# Recognition of a Streptomyces GyrI-like protein by a minibinder

A cysteine sits on one helix of this binding site, among small and nonpolar side chains, with charged residues around the margins. The target is a GyrI-like domain-containing protein from Streptomyces, and its partner is an 85-residue minibinder. Every structure and every effect on binding described here comes from a prediction model, and none is measured.

Target sequence: MEYRTVRERSAIGIREVVDRQDVASWWQGALGELCGFVAARGLRCTGPIGGLFASELLQDERGEALVFVPVDGDARPVGRIDPVVVPGAELAVAIHRGPLQTIDLTYGDLCVYAARHEIGVDGPLREFYLRGPLDVTDEHDWVTEVGWPIFRSNG

Starting binder: MKARELVKRFVKKVEKMVEKNEDVDIDEIIKELRELESEINDDDDDEVSATFDRNDNGRLILFLFLRQKNSYGFPAFPYSIKISR

Computed backbone of the complex, before any changes:
């Protein structure tokens, strides 16, 4: 477990309210659409592609999800792809290696850590695809940083 | 889904036990947990499991993990419940 401060970032992304049962299918489609757009337009990414997932998806079976690519400058909206601002946060982070089918175990480790140390706060859960679809085709080579929102004081 | 509703009902029941009490009956929580596990784990698609652990202040926490095989790694997130001591 490590702590990470992430800054607010300008990005493009796809943001929708989705049913939990559809999130995996939605994610694959949205990510593919976003990656295709980046490639077709030759956009310069200023950081890893990522995801934000509202806690309502955990609790209420329906909530907001966002897939985003940090970019410099404005891109004109196309279909579901819009300019977005990804908010800053303090995170407890862990690395998930390989396919995302077991990413729930990595979230579990973060949940236990945040609860044990009484640092967890409300906020979206985060994924940063450090080595992902824009970098490698084989899911077994994927590296994902998973972030749990926390409170951190310097005291 | 039915498994998530069962887990939510269990969580609310435990939270009410904790709210009402000086000393929570851990054996009753374990009994309720076994019933929940029996109802959910009969289904090949869903699995619930649990762990008790203490936080930095020595308070007991119940962690529940619901895994749903048809969800492709998202969104089977764990639950945590502070058990008053």
């Amino acid at each position: 477990m490590e702590y990470r401060t992430v800054r607010e970032r300008s990005a493009i992304g796809i943001r929708e309210v989705v049913d939990r049962q559809d999130v995996a299918s939605w994610w694959q489609g949205a990510l593919g659409e976003l990656c295709g757009f980046v490639a077709a337009r030759g956009l310069r990414c200023t950081g890893p592609i990522g995801g934000l997932f509202a806690s309502e998806l955990l609790q209420d079976e329906r909530g907001e999800a966002l897939v985003f690519v940090p970019v410099d400058g404005d891109a004109r909206p196309v279909g579901r792809i819009d300019p977005v601002v990804v908010p800053g946060a303090e995170l407890a982070v862990a690395i998930h290696r390989g396919p995302l089918q077991t990413i729930d175990l990595t979230y579990g480790d973060l949940c236990v850590y945040a609860a044990r140390h009484e640092i967890g706060v409300d906020g979206p859960l985060r994924e940063f695809y450090l080595r992902g679809p824009l970098d490698v085709t084989d899911e077994h080579d994927w590296v994902t940083e998973v972030g749990w929102p926390i409170f951190r004081s310097n005291g | 889904m039915k498994a998530r509703e069962l887990v939510k009902r269990f969580v609310k029941k435990v939270e009410k036990m904790v709210e009402k009490n000086e000393d929570v009956d851990i054996d009753e929580i374990i009994k309720e947990l076994r019933e929940l596990e029996s109802e959910i784990n009969d289904d090949d698609d869903d699995e619930v499991s649990a762990t008790f652990d203490r936080n930095d202040n020595g308070r007991l926490i119940l962690f529940l993990f619901l895994r749903q095989k048809n969800s492709y790694g998202f969104p089977a997130f764990p639950y945590s419940i502070k058990i008053s001591r």

Each step makes substitutions in the parent, the best binder up to that point.

## 1. p.Asp56Gln + p.Pro78Glu

Predicted affinity falls. In the parent, loop residue Asp56 hydrogen-bonds to the target's His117 and pairs its backbone with Arg116. Pro78, on the third strand, rests against target Tyr107, Gly108 and Cys111. The model cannot place the variant reliably, so its contacts are unknown, and either substitution could be responsible.

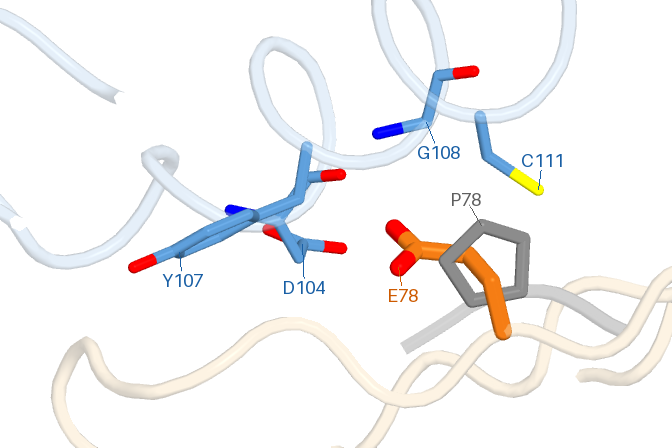
The p.Pro78Glu substitution near target Asp104, Tyr107, Gly108 and Cys111, with the old side chain gray, the new one orange and target residues blue. Dashes in these pictures mark polar contacts in a single prediction; some don't hold up in repeat predictions, and the text doesn't count them.

## 2. p.Phe65Val + p.Ala76Glu

This variant is less likely to bind, by the model. Phe65, on the binder's second strand, covers target Gly108 and Val112, while Ala76 on the third touches target Asp104. No dependable complex emerges. Valine may be too short to cover the helix, and glutamate may be repelled by the aspartate.

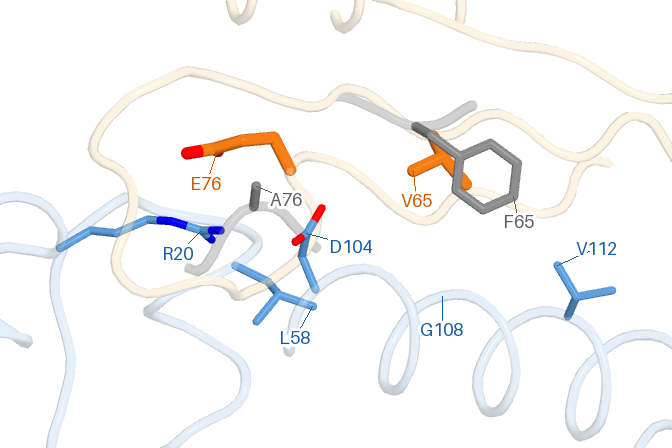
The p.Phe65Val and p.Ala76Glu substitutions, with target Asp104, Gly108 and Val112.

## 3. p.Lys8Gln + p.Phe65Tyr

The pair is expected to hurt. Lys8, on the binder's first helix, donates a hydrogen bond to the backbone of target Gln59. Glutamine removes its charge, while tyrosine at 65 brings a hydroxyl toward a nonpolar patch. The binding geometry is again too uncertain to interpret, and the starting design remains the parent.

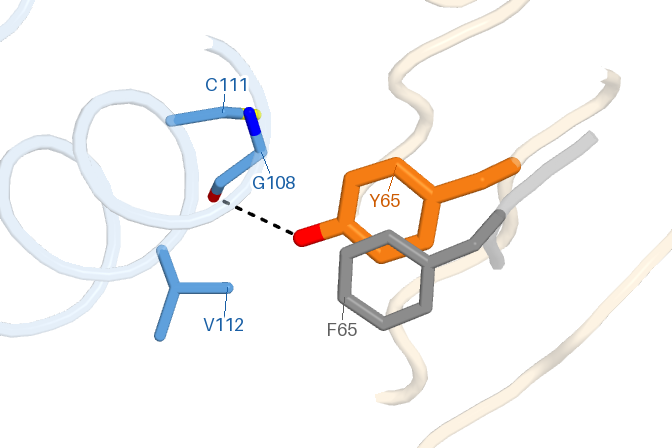
The p.Phe65Tyr substitution beside target Gly108, Cys111 and Val112.

## 4. p.Asn55Thr + p.Tyr79Lys

Predicted affinity rises, and both substitutions are carried forward. On the first strand, Thr55 does what asparagine did, touching target Arg116 and Glu118 and hydrogen-bonding to the latter. On the third, Tyr79 only grazes target Gln59, and Lys79 only grazes Cys111.

Elsewhere, binder Arg59 gains a salt bridge to target Glu118, and binder Pro75 gains contact with Asp104 while losing a backbone hydrogen bond to Arg20. Threonine's preference for strands may contribute, but the local contacts do not explain the gain.

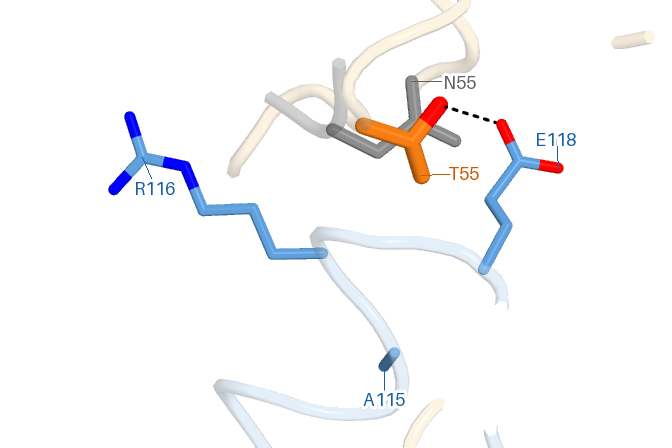
The p.Asn55Thr substitution, with target Ala115, Arg116 and Glu118.

## 5. p.Pro75Leu

Binding is predicted to weaken, so the parent stands. Pro75 lies in a binder loop and nestles against target Leu58, Asp104 and Tyr107. Leucine leaves these partners for Arg20, and neighboring Phe74 loses its backbone hydrogen bond to that arginine. Proline's ring probably holds the loop in a shape that an open chain cannot maintain.

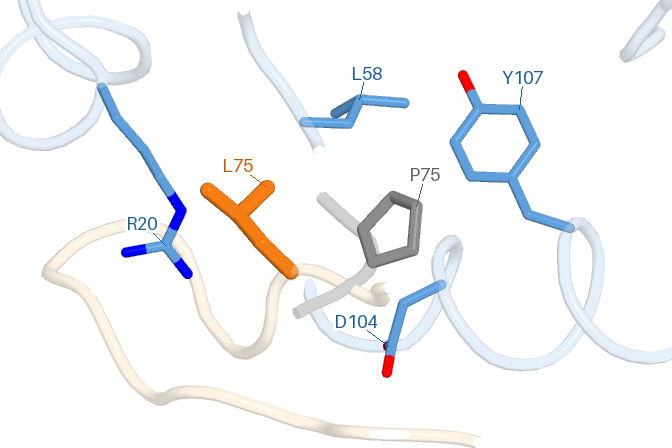
The p.Pro75Leu substitution among target Arg20, Leu58, Asp104 and Tyr107.

## 6. p.Arg4Phe + p.Pro78Asp

Predicted affinity is essentially unchanged, and neither substitution is kept. Arg4, on the binder's first helix, sits near the like-charged Arg20 of the target. Phenylalanine removes that pairing and lies against target Leu58, Gln59 and Glu61. Asp78 touches Cys111 as proline did. The two effects may be small, or they may cancel.

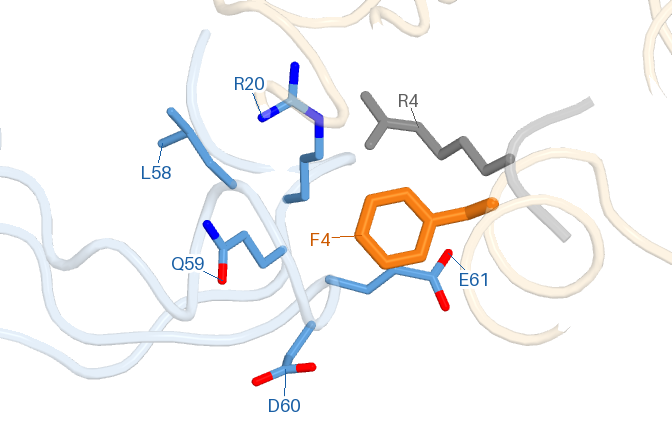
The p.Arg4Phe substitution, with target Arg20, Leu58, Gln59 and Glu61.

## 7. p.Asp53Tyr + p.Arg59Tyr

The model rates this variant less likely to bind, and it is set aside. Binder Asp53 and Arg59, on the first and second strands, form salt bridges with target Arg116 and Glu118, respectively. Tyr53 instead leans on Val112 and Arg116, while Tyr59 hardly reaches Glu118. Aromatic contact seems a poor exchange for charge pairing here, although the separate costs are unknown.

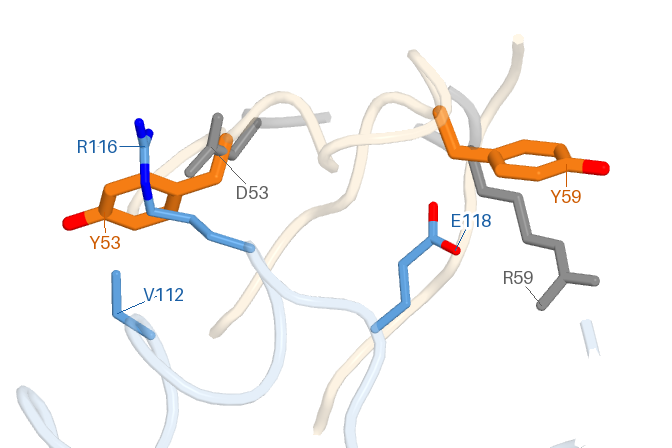
The p.Asp53Tyr and p.Arg59Tyr substitutions near target Val112, Arg116 and Glu118.

## 8. p.Phe65Tyr + p.Arg67Tyr

Predicted affinity falls sharply, leaving the parent in place. Phe65 now spans target Asp104, Leu105 and Gly108, but Tyr65 retains only Leu105. Along the same strand, Arg67 forms a salt bridge with Asp104 and lies against Leu105; tyrosine loses the bridge and merely brushes the leucine. Both changes withdraw contact from one target helix, which plausibly explains the loss without showing which matters more.

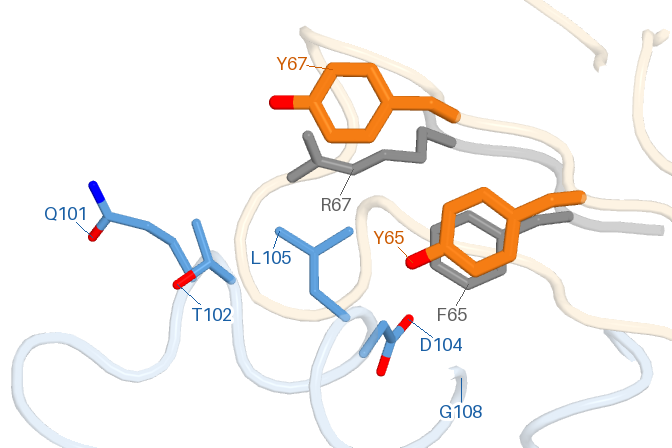
The p.Phe65Tyr and p.Arg67Tyr substitutions facing target Asp104, Leu105 and Gly108.

## 9. p.Asn57Gln

The model sees little difference, and asparagine stays. Asn57, in a binder loop, touches target Glu118 and hydrogen-bonds to it. The longer glutamine keeps the contact without the bond, while binder Pro75 recovers its backbone hydrogen bond to target Arg20. The bond from position 57 appears dispensable, or its loss is offset.

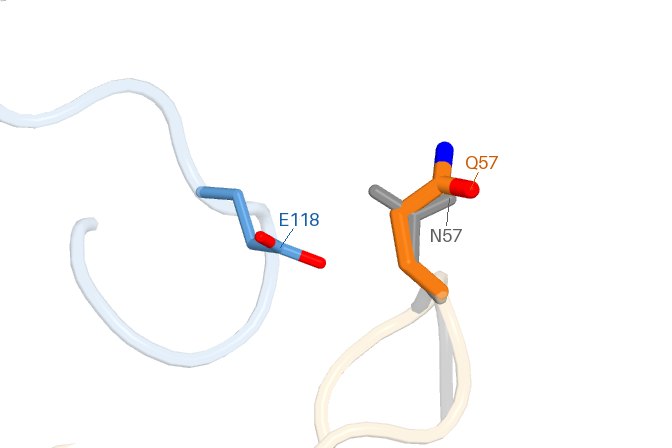
The p.Asn57Gln substitution next to target Glu118.

## 10. p.Pro78Asn

This substitution is expected to help, and it enters the parent. Pro78 touches only target Cys111. Asn78 keeps that contact, meets Leu58 and pairs backbone to backbone with it. Its backbone also hydrogen-bonds to Gln59, and its side chain to the backbone of Tyr107. Binder Lys8 meanwhile engages target Asp60.

Replacing proline frees a backbone NH, but that alone seems insufficient, since Asp78 makes none of these bonds in step 6. Asparagine's side chain can donate a hydrogen bond, which ionized aspartate cannot, and it is shorter than the glutamate of step 1. A compact, neutral donor probably suits this spot.

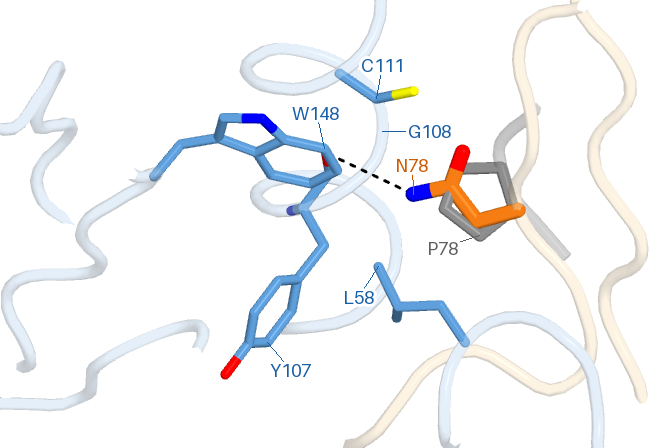
The p.Pro78Asn substitution among target Leu58, Tyr107, Gly108 and Cys111.

## 11. p.Arg4His + p.Phe74Leu

The variant is more likely to bind, by the model, and becomes the parent. His4 keeps contact with target Asp60, giving up arginine's salt bridge there along with its closeness to the positive Arg20. In the binder loop, Leu74 occupies the same hydrophobic pocket as phenylalanine, formed by target Phe53, Leu57, Leu58 and Tyr107. It no longer presses against Arg20 but keeps the backbone hydrogen bond to it.

Binder Arg67 and Ser71 also gain hydrogen bonds to the backbone of target Gln101. Reduced repulsion, a better-seated loop or both could account for the improvement.

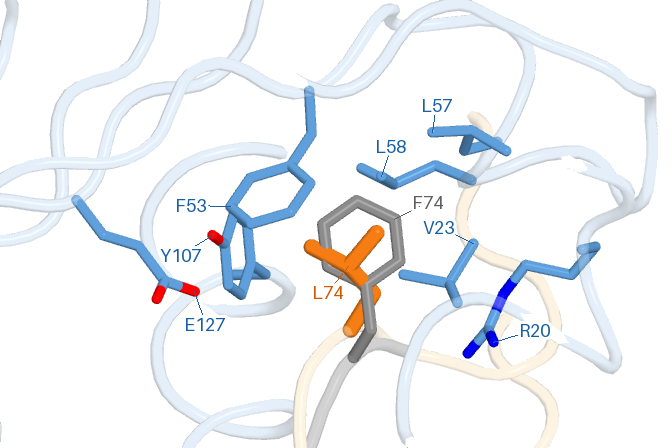
The p.Phe74Leu substitution, with target Arg20, Phe53, Leu57, Leu58 and Tyr107.

## 12. p.Pro75Arg

A large drop in affinity is predicted, and proline is retained. Arg75 keeps the backbone hydrogen bond to target Arg20, but abandons Leu58, Asp104 and Tyr107 for Gln21 and brings its charge close to Arg20. Binder Lys8 also loses its bonds to target Asp60 and Glu61. As with leucine, the loop probably misses proline's constraint, and repulsion may add to the cost.

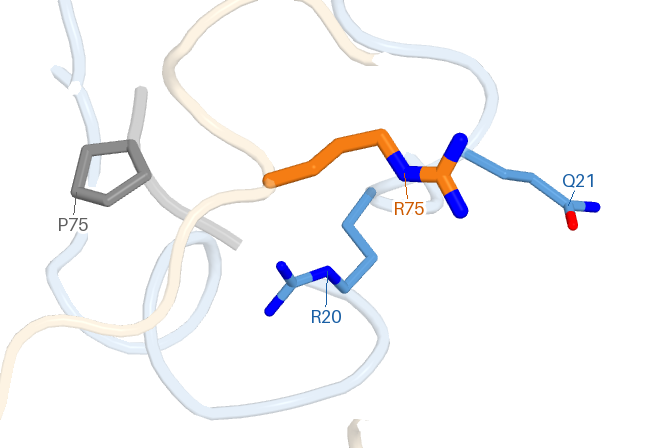
The p.Pro75Arg substitution near target Arg20 and Gln21, with the old binder laid onto the new pose.

## 13. p.Leu74Met

Methionine is expected to hurt, so leucine stays. Met74 reaches the same pocket residues and, like the earlier phenylalanine, also contacts target Arg20. The hydrogen bonds from binder Arg67 and Ser71 to target Gln101 disappear, as does contact between binder Tyr72 and target Gln28. The shorter, branched leucine may fill the pocket without displacing the rest of the loop.

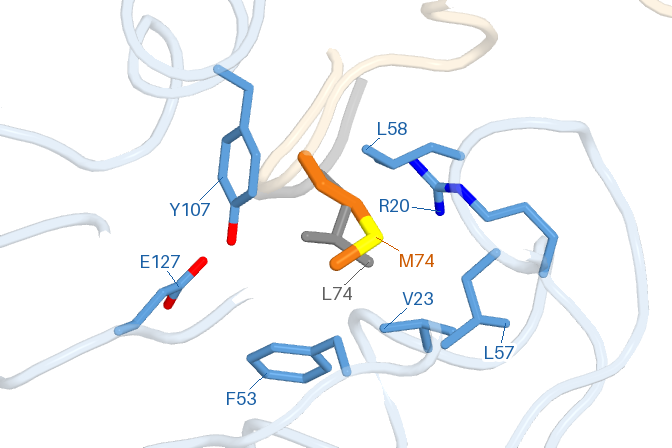
The p.Leu74Met substitution, with target Arg20, Phe53, Leu57, Leu58 and Tyr107.

## 14. p.Phe77Met

Predicted affinity falls steeply, and the substitution is dropped. Phe77, on the third strand, lies against target Gln59, whereas methionine only skims Arg20, Leu58 and Gln59. Binder Lys8 also loses hold of target Asp60 and Glu61. The ring's modest direct contact seems too little to explain so large an effect; it may also brace this part of the interface.

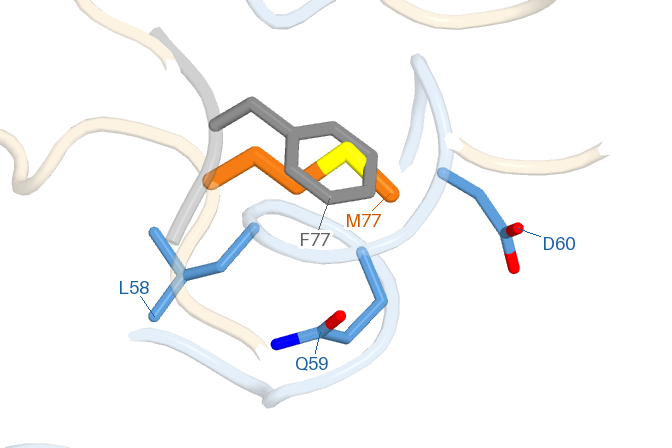
The p.Phe77Met substitution beside target Leu58, Gln59 and Asp60.

## 15. p.Lys8Glu

By the model, this variant is far less likely to bind, and lysine remains. Lys8 touches target Asp60, hydrogen-bonds to its backbone and forms a salt bridge with Glu61. Glu8 has only a glancing contact with Gln59, and the binder's hydrogen bonds to Gln101 vanish too. This acidic target loop likely favors a positive partner, a reading consistent with the loss that accompanies glutamine in step 3.

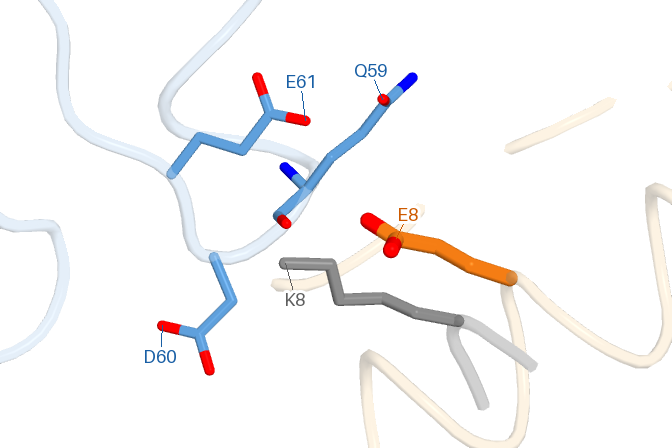
The p.Lys8Glu substitution facing target Gln59, Asp60 and Glu61.

## 16. p.Asn57Tyr + p.Phe63Tyr

Together these are expected to hurt badly, and neither is kept. Tyr57 touches target Glu118 without asparagine's hydrogen bond. On the second strand, Phe63 covers target Cys111 and Val112; tyrosine shifts to Val112 and Ala115, hydrogen-bonding to the valine's backbone. Binder His4 and Lys8 lose contact with target Asp60.

Glutamine at 57 gives up the same bond with little net effect, so the shift at 63 or the bulk at 57 is a likelier cause.

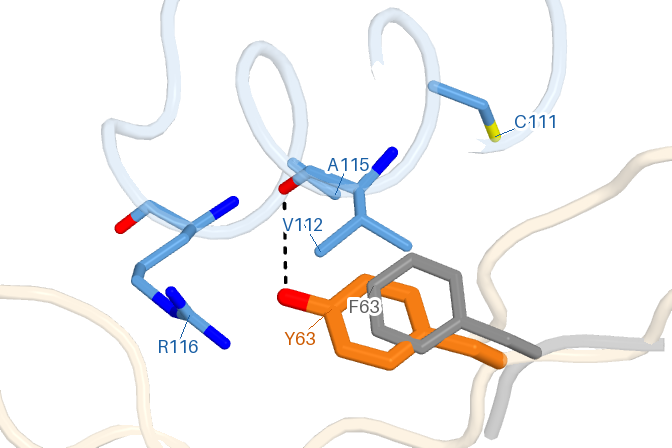
The p.Phe63Tyr substitution, with target Cys111, Val112, Ala115 and Arg116.

## What the target favors

The best design is the product of step 11, carrying p.Arg4His + p.Asn55Thr + p.Phe74Leu + p.Pro78Asn + p.Tyr79Lys. Its interface is modelled with confidence, and it is predicted to bind far better than the starting design.

Final binder: MKAHELVKRFVKKVEKMVEKNEDVDIDEIIKELRELESEINDDDDDEVSATFDRTDNGRLILFLFLRQKNSYGLPAFNKSIKISR

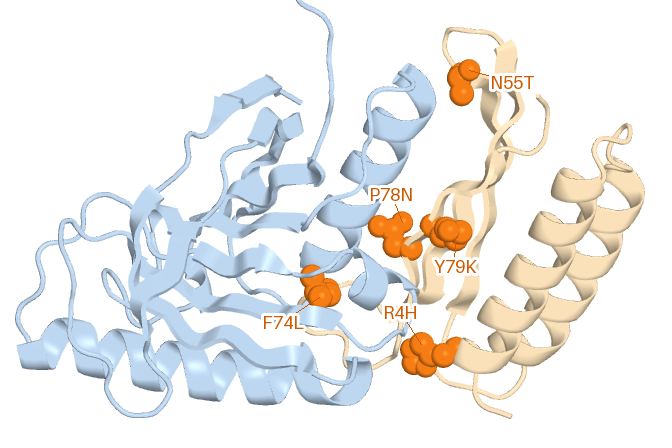
The whole final complex, with the target pale blue, the binder pale orange and the side chains that differ from the start as orange spheres.

Single substitutions give the clearest guidance. The predictions favor leucine over methionine at binder position 74, in the pocket of target Phe53, Leu57, Leu58 and Tyr107, followed by a rigid proline at 75. They favor an aromatic ring at 77 and a compact hydrogen-bond donor, asparagine, at 78. Position 8 is best served by lysine, facing target Asp60 and Glu61.

Paired substitutions suggest, less directly, keeping binder Phe63 and Phe65 over the cysteine-bearing helix. They also support complementary charges, with binder Asp53 opposite target Arg116 and binder Arg67 opposite target Asp104. Position 57 tolerates either amide.

The predictions argue against an acid at 8, leucine or arginine at 75, and methionine at 74 or 77. With less certainty, they also disfavor tyrosine in place of the binder's interface phenylalanines at 63 and 65 or its salt-bridging residues.